# Fitting a minibinder to an actinomycete NAD(P)-binding protein

A surface made largely of loops asks a binder to do several kinds of chemistry at once. This site, on an NAD(P)-binding domain-containing protein from Actinomycetes, has a glycine-rich stretch that offers little but backbone, a patch of aromatic and sulfur-containing side chains, and scattered charges. A 79-residue minibinder has to cover the nonpolar parts without stripping water from polar groups it cannot pair with.

Target sequence: MSTQNARNAQNVMILGGHGKVALLASPKLVEAGHTVTSVVRNPDHVADVEATGAKAVVQDIEQLDVAGFEKLFADQDVIIWSAGVGGGDDERTLRVDRDAAIRSIDGAGTKRFVMVSYFNSRADHGVPEDHSMFTYCEAKAAADDHLRASSTKWTIVGPSALTMDEPTAKIETRSPKADGTANGDDTLQASQVSRADVAAVIAEVVDRPNLVGHFIEFNTGDTPITEALDAHAENQSA

Starting binder: MTPEEREHLKDPKIRAEYERTSALYEREKKKLPPGMKPEVLLVRNKDGDVYPVIFMSKDEADDYDGDDYGVEVVARVGR

Modelled complex:
């Protein structure tokens, strides 16, 4: 016997470890018994990371090739991608949100890989080609598609618009599909979800191998997180 | 508008980019599918260039830490 959440104490690395979701996820992962290493670009962020109980590594991930990621990940069991630069500068967006993300996936080999993406992150996202956000949505979709085709034990978490609201510990998820599409008869639309609840979902996903191959799109809702994730895993064994 | 933003907007470079970006923001927000609400920050790099960074939501923009990318956030468009 052992506790289910402590049976596989794991070495977890978070890329983008100073983001608000990451800072909320780190103490949850530490509480669950994991050793967390958060990667930050800015050494001034080390103290904030360490306050969560995580270790800090200062590394500019834009500078790493695949071999550099392999070395960075060598002793890690789980990789969490929670980095990104936003849209508006297509070159930076492609360099980080697509290319560095893809290199990190390649560097992760067969490890557990949790991608923090967004609700409707798909090739058919609906943003017009002449919109300034088009490249951002294309970059995210390309990274997500690369992850789906990879050898990693992947899960994609796609929260809707993040808020600083108090956590409810309750979500609602879109019906899962193996091919990652959200079109057709799927009725759930993106709304919003607190950062604290996203962090709780990430922490649960790390300990749930039955969510490998799932894209979990979610809002704040009326179902406890654990029950919603159990239902997601059962209804659409990816 | 924060006092810090008000002070930044005294710089003619920042004010000019704020005005250009505001016009772009109004044009582009109407082209999006319902429920997508982009948020726009103006940032300044070490060379003094001012340009927009765009996010899918207010909360993603609020989470942005320009220090990670060598920029200072100087204004928010569409506040």
């Amino acid at each position: 016997m052992s506790t289910q959440n402590a049976r596989n104490a794991q070495n977890v690395m978070i890329l983008g470890g100073h983001g608000k979701v990451a800072l909320l996820a780190s103490p949850k992962l530490v509480e669950a018994g994991h050793t967390v290493t958060s990667v930050v670009r800015n050494p001034d962020h080390v103290a904030d990371v360490e306050a969560t109980g995580a270790k800090a590594v200062v590394q500019d991930i834009e500078q790493l090739d695949v071999a550099g990621f392999e070395k960075l990940f060598a002793d890690q069991d789980v990789i969490i991608w929670s980095a990104g630069v936003g849209g508006g500068d297509d070159e930076r967006t492609l360099r980080v949100d697509r290319d560095a993300a893809i290199r990190s996936i390649d560097g992760a080999g067969t490890k557990r890989f949790v991608m923090v993406s967004y609700f409707n992150s798909r090739a058919d996202h609906g943003v017009p080609e002449d919109h300034s956000m088009f490249t951002y949505c294309e970059a995210k979709a390309a990274a997500d598609d690369h992850l789906r085709a990879s050898s990693t034990k992947w899960t994609i978490v796609g929260p809707s618009a993040l808020t600083m609201d108090e956590p409810t510990a309750k979500i609602e998820t879109r019906s899962p599909k193996a091919d990652g599409t959200a079109n057709g008869d799927d009725t759930l639309q993106a709304s919003q979800v607190s950062r604290a609840d996203v962090a709780a979902v990430i922490a649960e996903v790390v300990d749930r191998p039955n969510l490998v191959g799932h894209f979990i799109e979610f809002n704040t809702g009326d179902t406890p997180i654990t029950e919603a994730l159990d239902a997601h895993a059962e209804n659409q064994s990816a | 508008m924060t006092p810090e933003e008000r002070e930044h907007l005294k710089d003619p470079k920042i004010r000019a980019e704020y005005e250009r970006t505001s016009a772009l923001y109004e044009r582009e927000k109407k082209k999006l599918p319902p429920g997508m609400k982009p948020e726009v920050l103006l940032v300044r790099n070490k060379d003094g260039d001012v340009y927009p960074v765009i996010f899918m939501s207010k909360d993603e923009a609020d989470d942005y830490d320009g220090d990670d990318y060598g920029v200072e956030v100087v204004a928010r468009v569409g506040r």

All structures and effects on binding described here are computed, not measured. Each step mutates the current lead, the best binder so far, and is judged against it. The starting design is the first lead.

## Step 1: D63H and Y64L

With D63H and Y64L together, predicted binding is reduced. In the lead, D63 in the binder's third helix lies against target K20 and forms a salt bridge with target R195, while the loop residue Y64 only grazes target V85. The variant has no reliable docked position. Losing a negative charge beside these basic residues is a plausible cause, although the leucine may also contribute. Neither mutation is kept.

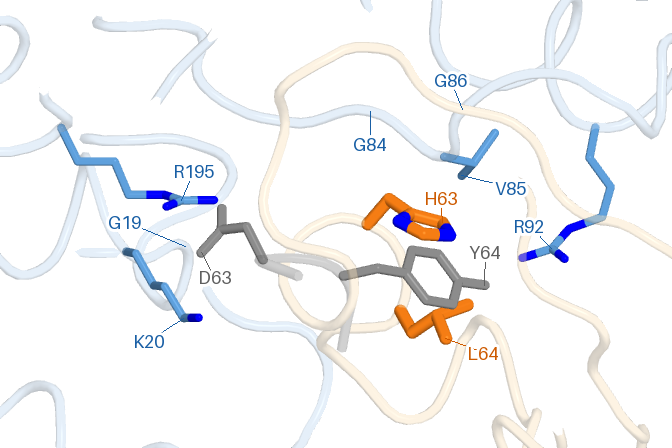
D63H and Y64L, overlaid on the earlier design's pose near target K20, V85 and R195, with old side chains gray, new ones orange and target residues blue. Throughout, dashed lines are the polar contacts of just the one model drawn; the text counts only contacts that most of the models share.

## Step 2: P52M and I54A

The pair P52M and I54A reduces predicted binding. Both sit on the binder's second strand, along the target's glycine-rich loop. P52 hardly reaches that loop, but I54 makes a backbone-to-backbone hydrogen bond with target G87 and rests against target G87, G88 and M133. The variant cannot be placed with confidence. Alanine may leave too little nonpolar contact in this particular design, but the two effects cannot be separated. The lead stands.

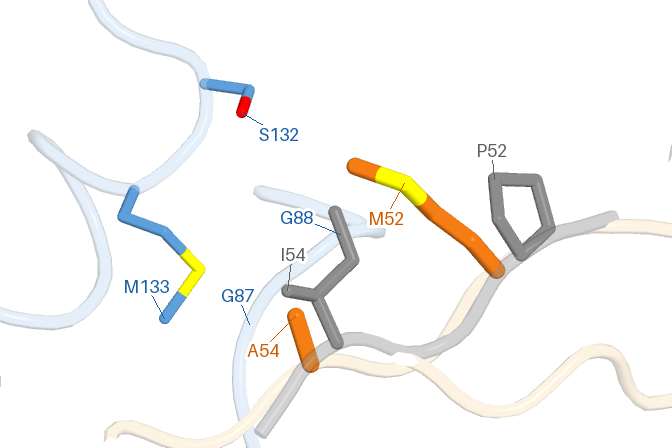
P52M and I54A beside target G87, G88, S132 and M133.

## Step 3: M56W and Y69D

Predicted binding is reduced when M56W is combined with Y69D. Both are loop positions in the binder. M56 nestles against target M133 and Y136, and Y69 hydrogen-bonds to the backbone of target G84 while lying on target V85 and R92. Adding bulk at one contact and removing a ring at another leaves the binding mode uncertain, with no sign of which change is responsible. The pair is dropped.

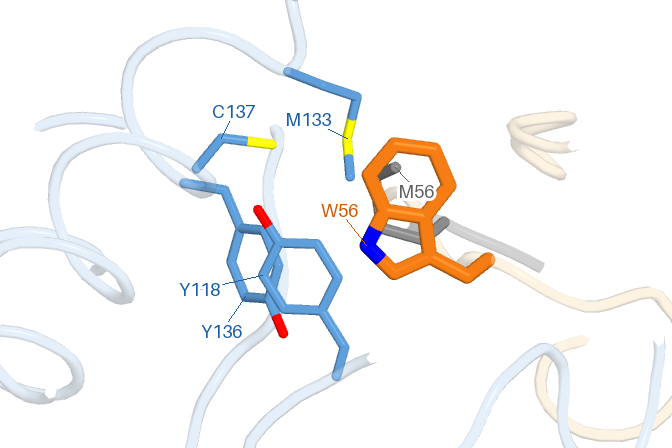
M56W with target Y118, M133, Y136 and C137.

## Step 4: D68N

D68N alone is enough to reduce predicted binding. Binder loop residue D68 hydrogen-bonds to target H45 and, through its backbone, to target R41. With asparagine, no dependable complex emerges. The two side chains are nearly the same size, so the negative charge probably matters near this basic part of the target. The aspartate stays.

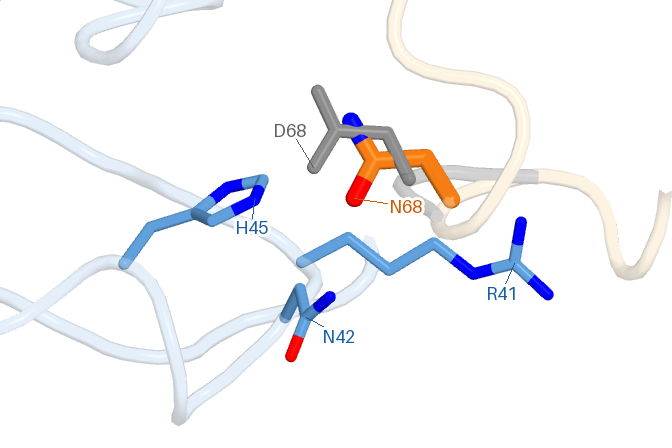
D68N near target R41, N42 and H45.

## Step 5: Y51F

Y51F leaves predicted binding essentially unchanged. On the binder's second strand, Y51 hydrogen-bonds to target R92, whereas phenylalanine, lacking the hydroxyl, only brushes the arginine. The bond seems to be worth little, perhaps because water can satisfy both partners about as well. With nothing gained, the lead keeps its tyrosine.

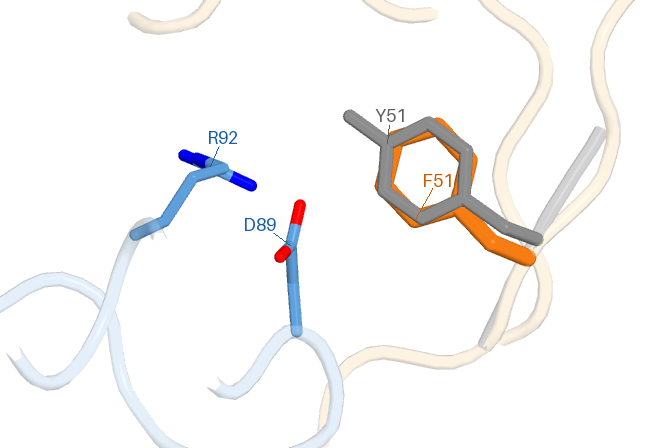
Y51F next to target D89 and R92.

## Step 6: E28T and Y64F

Introducing E28T with Y64F reduces predicted binding. E28, in the binder's second helix, fits against target H131 and S132. Its backbone hydrogen-bonds to that histidine, and its side chain to both the backbone and side chain of that serine. Binder Y64, by contrast, is only at the fringe of target V85.

The variant finds no well-defined position. Threonine is short and uncharged, which makes loss of the glutamate's bonds the likelier explanation, though this step does not isolate it. Both mutations are discarded.

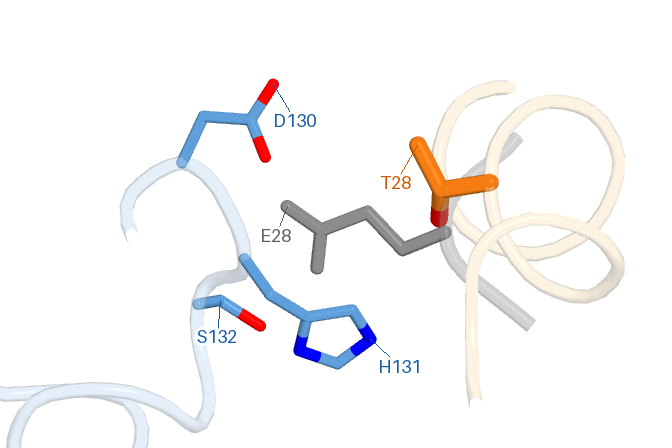
E28T, overlaid on the earlier design's pose, with target D130, H131 and S132.

## Step 7: F55I

F55I sharply reduces predicted binding. F55, on the binder's second strand, lies on target G86, and with isoleucine the docking becomes unreliable. Glycine leaves its backbone exposed, and a flat ring may cover it better than a branched side chain can. That modest contact hardly explains so large a loss, so the ring may also support the binder's own fold. F55 is retained.

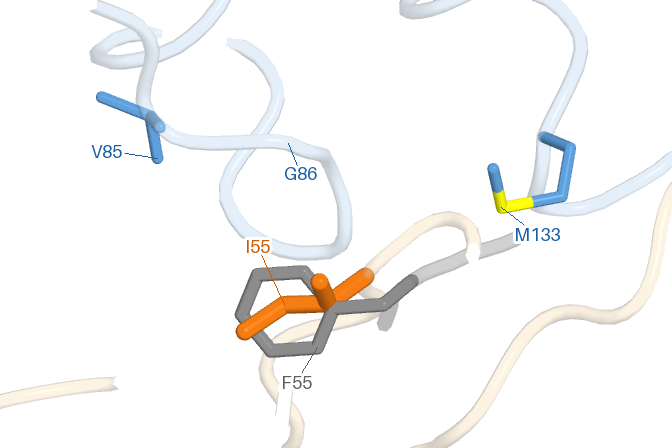
F55I beside target V85, G86 and M133.

## Step 8: P38F and Y69D

Together, P38F and Y69D improve predicted binding. Binder loop residue P38 has no lasting contact with the target, but F38 reaches target H131 and M133, both good partners for an aromatic ring. D69 trades the tyrosine's contacts with target G84 and V85 for a salt bridge with target R92. Elsewhere, binder D68 loses its hydrogen bond to target H45, so that bond is evidently dispensable here.

Either new interaction could help. Y69D was also part of the unfavorable pair in step 3, a reminder that a pair's outcome says little about each member. This variant becomes the current lead.

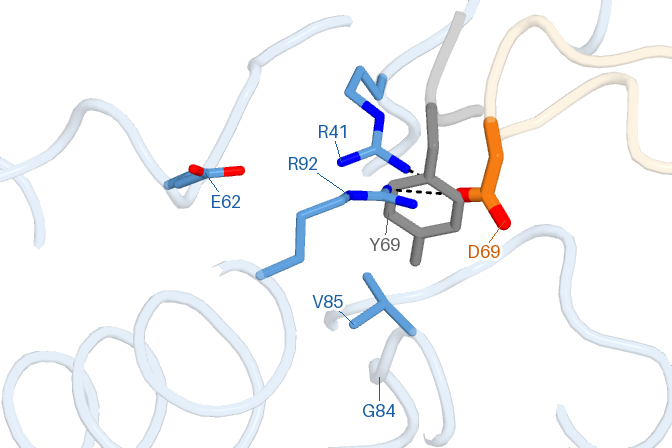
Y69D among target R41, G84, V85 and R92.

## Step 9: E28W and V53I

Predicted binding is greatly reduced by E28W with V53I. Tryptophan cannot reproduce the side-chain hydrogen bonds between binder E28 and target S132, and it brings a bulky ring to a polar spot. V53, on the binder's second strand, has only glancing contact with target G87. No trustworthy placement results. Suspicion falls on the tryptophan, but the isoleucine is not tested separately. The lead is kept.

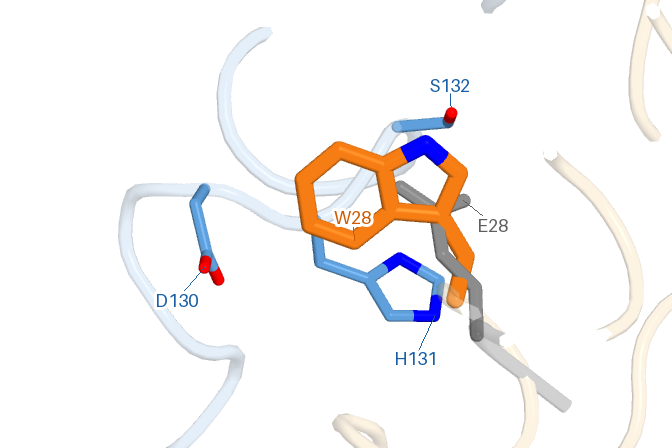
E28W, overlaid on the earlier design's pose, near target D130, H131 and S132.

## Step 10: E28F

On its own, E28F causes a large reduction in predicted binding. The binder's glutamate no longer engages target H131 and S132, and the complex is again poorly defined. This time the loss belongs to position 28 alone. A ring could in principle stack on the histidine, but that apparently cannot replace hydrogen bonds to the serine. E28 remains.

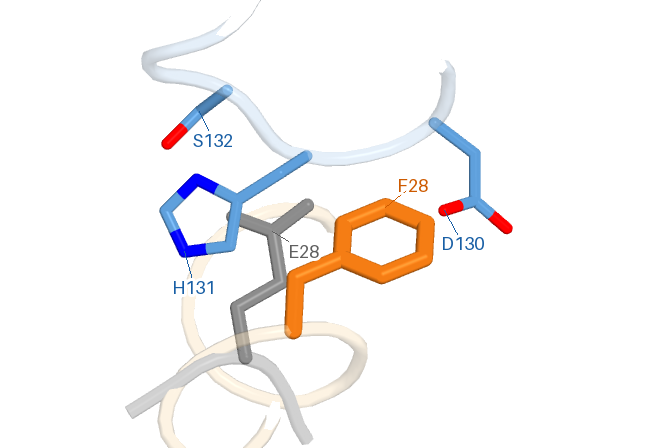
E28F with target D130, H131 and S132.

## Step 11: I54A and M56W

Combining I54A with M56W improves predicted binding. Binder A54 gives up the isoleucine's contacts with target G88, S132 and M133, yet stays against target G87 and keeps the backbone hydrogen bond, which needs no particular side chain. Binder W56 retains the methionine's contacts with target Y118, M133 and Y136 and extends to target C137. Nearby, binder M36 moves from target V127 to target Y118 and N120, and binder P34 meets target Q189.

The broad indole plausibly fills this aromatic, sulfur-rich patch better, and alanine may make room for it. Each mutation appeared in an unfavorable pair earlier, with a different partner and without F38, so context seems to matter. Both are carried forward.

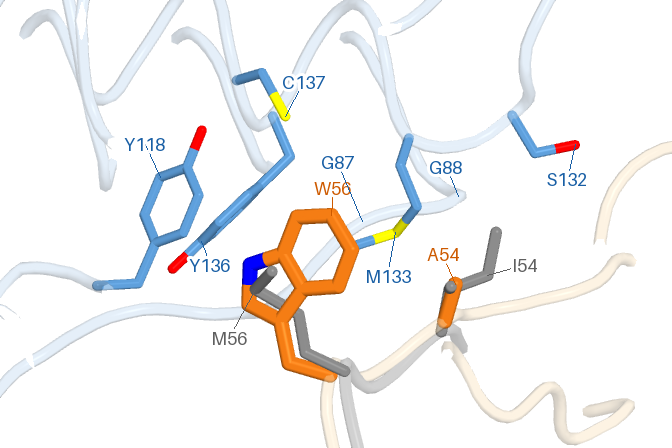
I54A and M56W with target G87, Y118, M133, Y136 and C137.

## Step 12: E28S and G35R

With E28S and G35R, predicted binding is strongly reduced. Binder S28 hydrogen-bonds to the backbone of target D130, but the glutamate's bonds to target H131 and S132 are gone. In the binder's loop, G35 skims target Q189 and A190, and arginine adds only faint contact with target N120 and H125.

Surrounding contacts shift too: binder L32 slips from target V127 to target P128, and binder W56 picks up target A161. Serine seems too short to stand in for glutamate, although replacing a flexible glycine could also disturb the loop. Neither change is adopted.

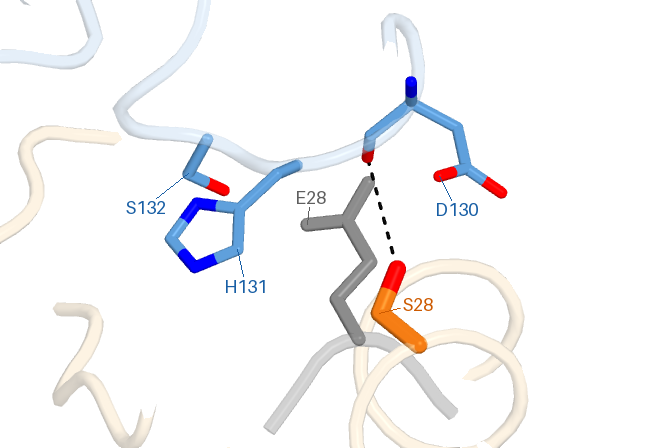
E28S beside target D130, H131 and S132.

## Step 13: P52M

A large improvement in predicted binding follows from P52M alone. The binder's proline makes only marginal contact with target G88 and D89, whereas methionine settles against target G88 and S132. Binder P33 loses its contact with target G126.

The long, flexible side chain probably fills space between the two target loops, covering residues that binder I54 once touched. Removing proline may also let the strand adopt a better shape. The same mutation was unfavorable alongside I54A in step 2, so its benefit may depend on F38, W56 or D69, all acquired since. M52 joins the current lead.

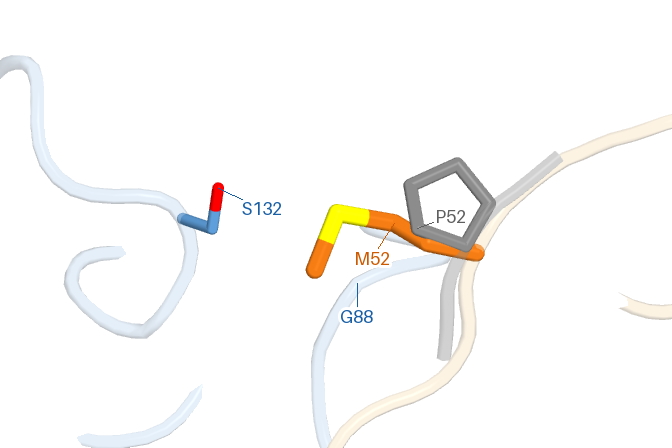
P52M with target G88 and S132.

## Step 14: K37E and V71A

K37E plus V71A reduces predicted binding. Neither binder loop position holds a persistent contact with the target, before or after. Elsewhere, binder Y51 and D69 lose their packing against target D89 and R92, respectively, while binder P33 and A54 gain contact with target G126 and M133. These shifts do not clearly explain the result, which may be an indirect effect of altered charge or internal packing. The lead stays as it is.

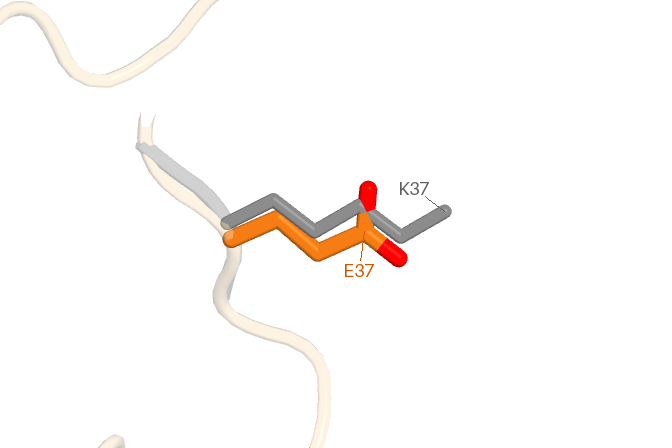
K37E, with no target residue close enough to be drawn.

## Step 15: E28A and Y64R

E28A paired with Y64R leaves predicted binding much reduced. Alanine has no side-chain group to bond with target S132. Binder Y64, which in this lead just grazes target R92, becomes a positive residue near a positive one. The variant cannot be docked convincingly. Charge repulsion may contribute, but the loss matches every other replacement of E28. Neither mutation is kept.

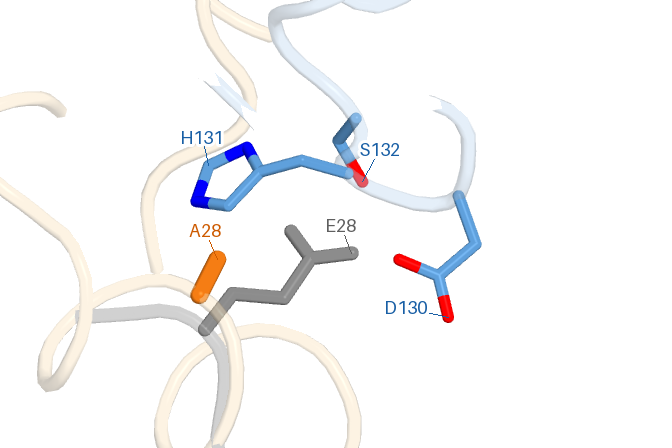
E28A, overlaid on the earlier design's pose, with target D130, H131 and S132.

## What the target wants from a binder

The best design overall comes from step 13 and carries P38F, P52M, I54A, M56W and Y69D. Its modelled interface is confident, and its predicted binding is far better than the starting design's.

Final binder: MTPEEREHLKDPKIRAEYERTSALYEREKKKLPPGMKFEVLLVRNKDGDVYMVAFWSKDEADDYDGDDDGVEVVARVGR

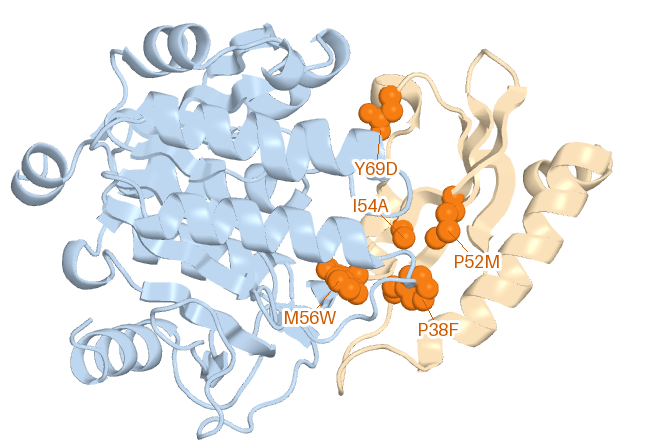
The whole final complex, with the target pale blue, the binder pale orange and side chains that differ from the start as orange spheres.

The predictions favor a glutamate at binder position 28, hydrogen-bonded to target H131 and S132. Every variant lacking it fares worse, whether the replacement is small, polar or aromatic, although only E28F is tested alone.

They also favor well-fitted nonpolar side chains at the center. Binder M52, against target G88 and S132, gives the clearest individual gain, and F55 is preferred over isoleucine. Aromatic rings at binder positions 38 and 56 flank target M133, with W56 also reaching target Y118, Y136 and C137. In that setting, alanine suffices at binder position 54, where the backbone pairs with target G87. The evidence for positions 38, 54 and 56 comes only from paired mutations.

Around this core, the modelled interface matches acids to the target's basic residues: binder D59 and D63 with target R195, D63 also with target K20, and binder D69 with target R92. Binder D68, which ends up hydrogen-bonded to target N42, is favored over asparagine, while the hydroxyl of binder Y51 appears optional.

The predictions argue against replacing E28, removing the ring of F55 or neutralizing D68. They also caution against assuming that positions away from the interface are free to change, or that a mutation will behave the same way among different neighbors.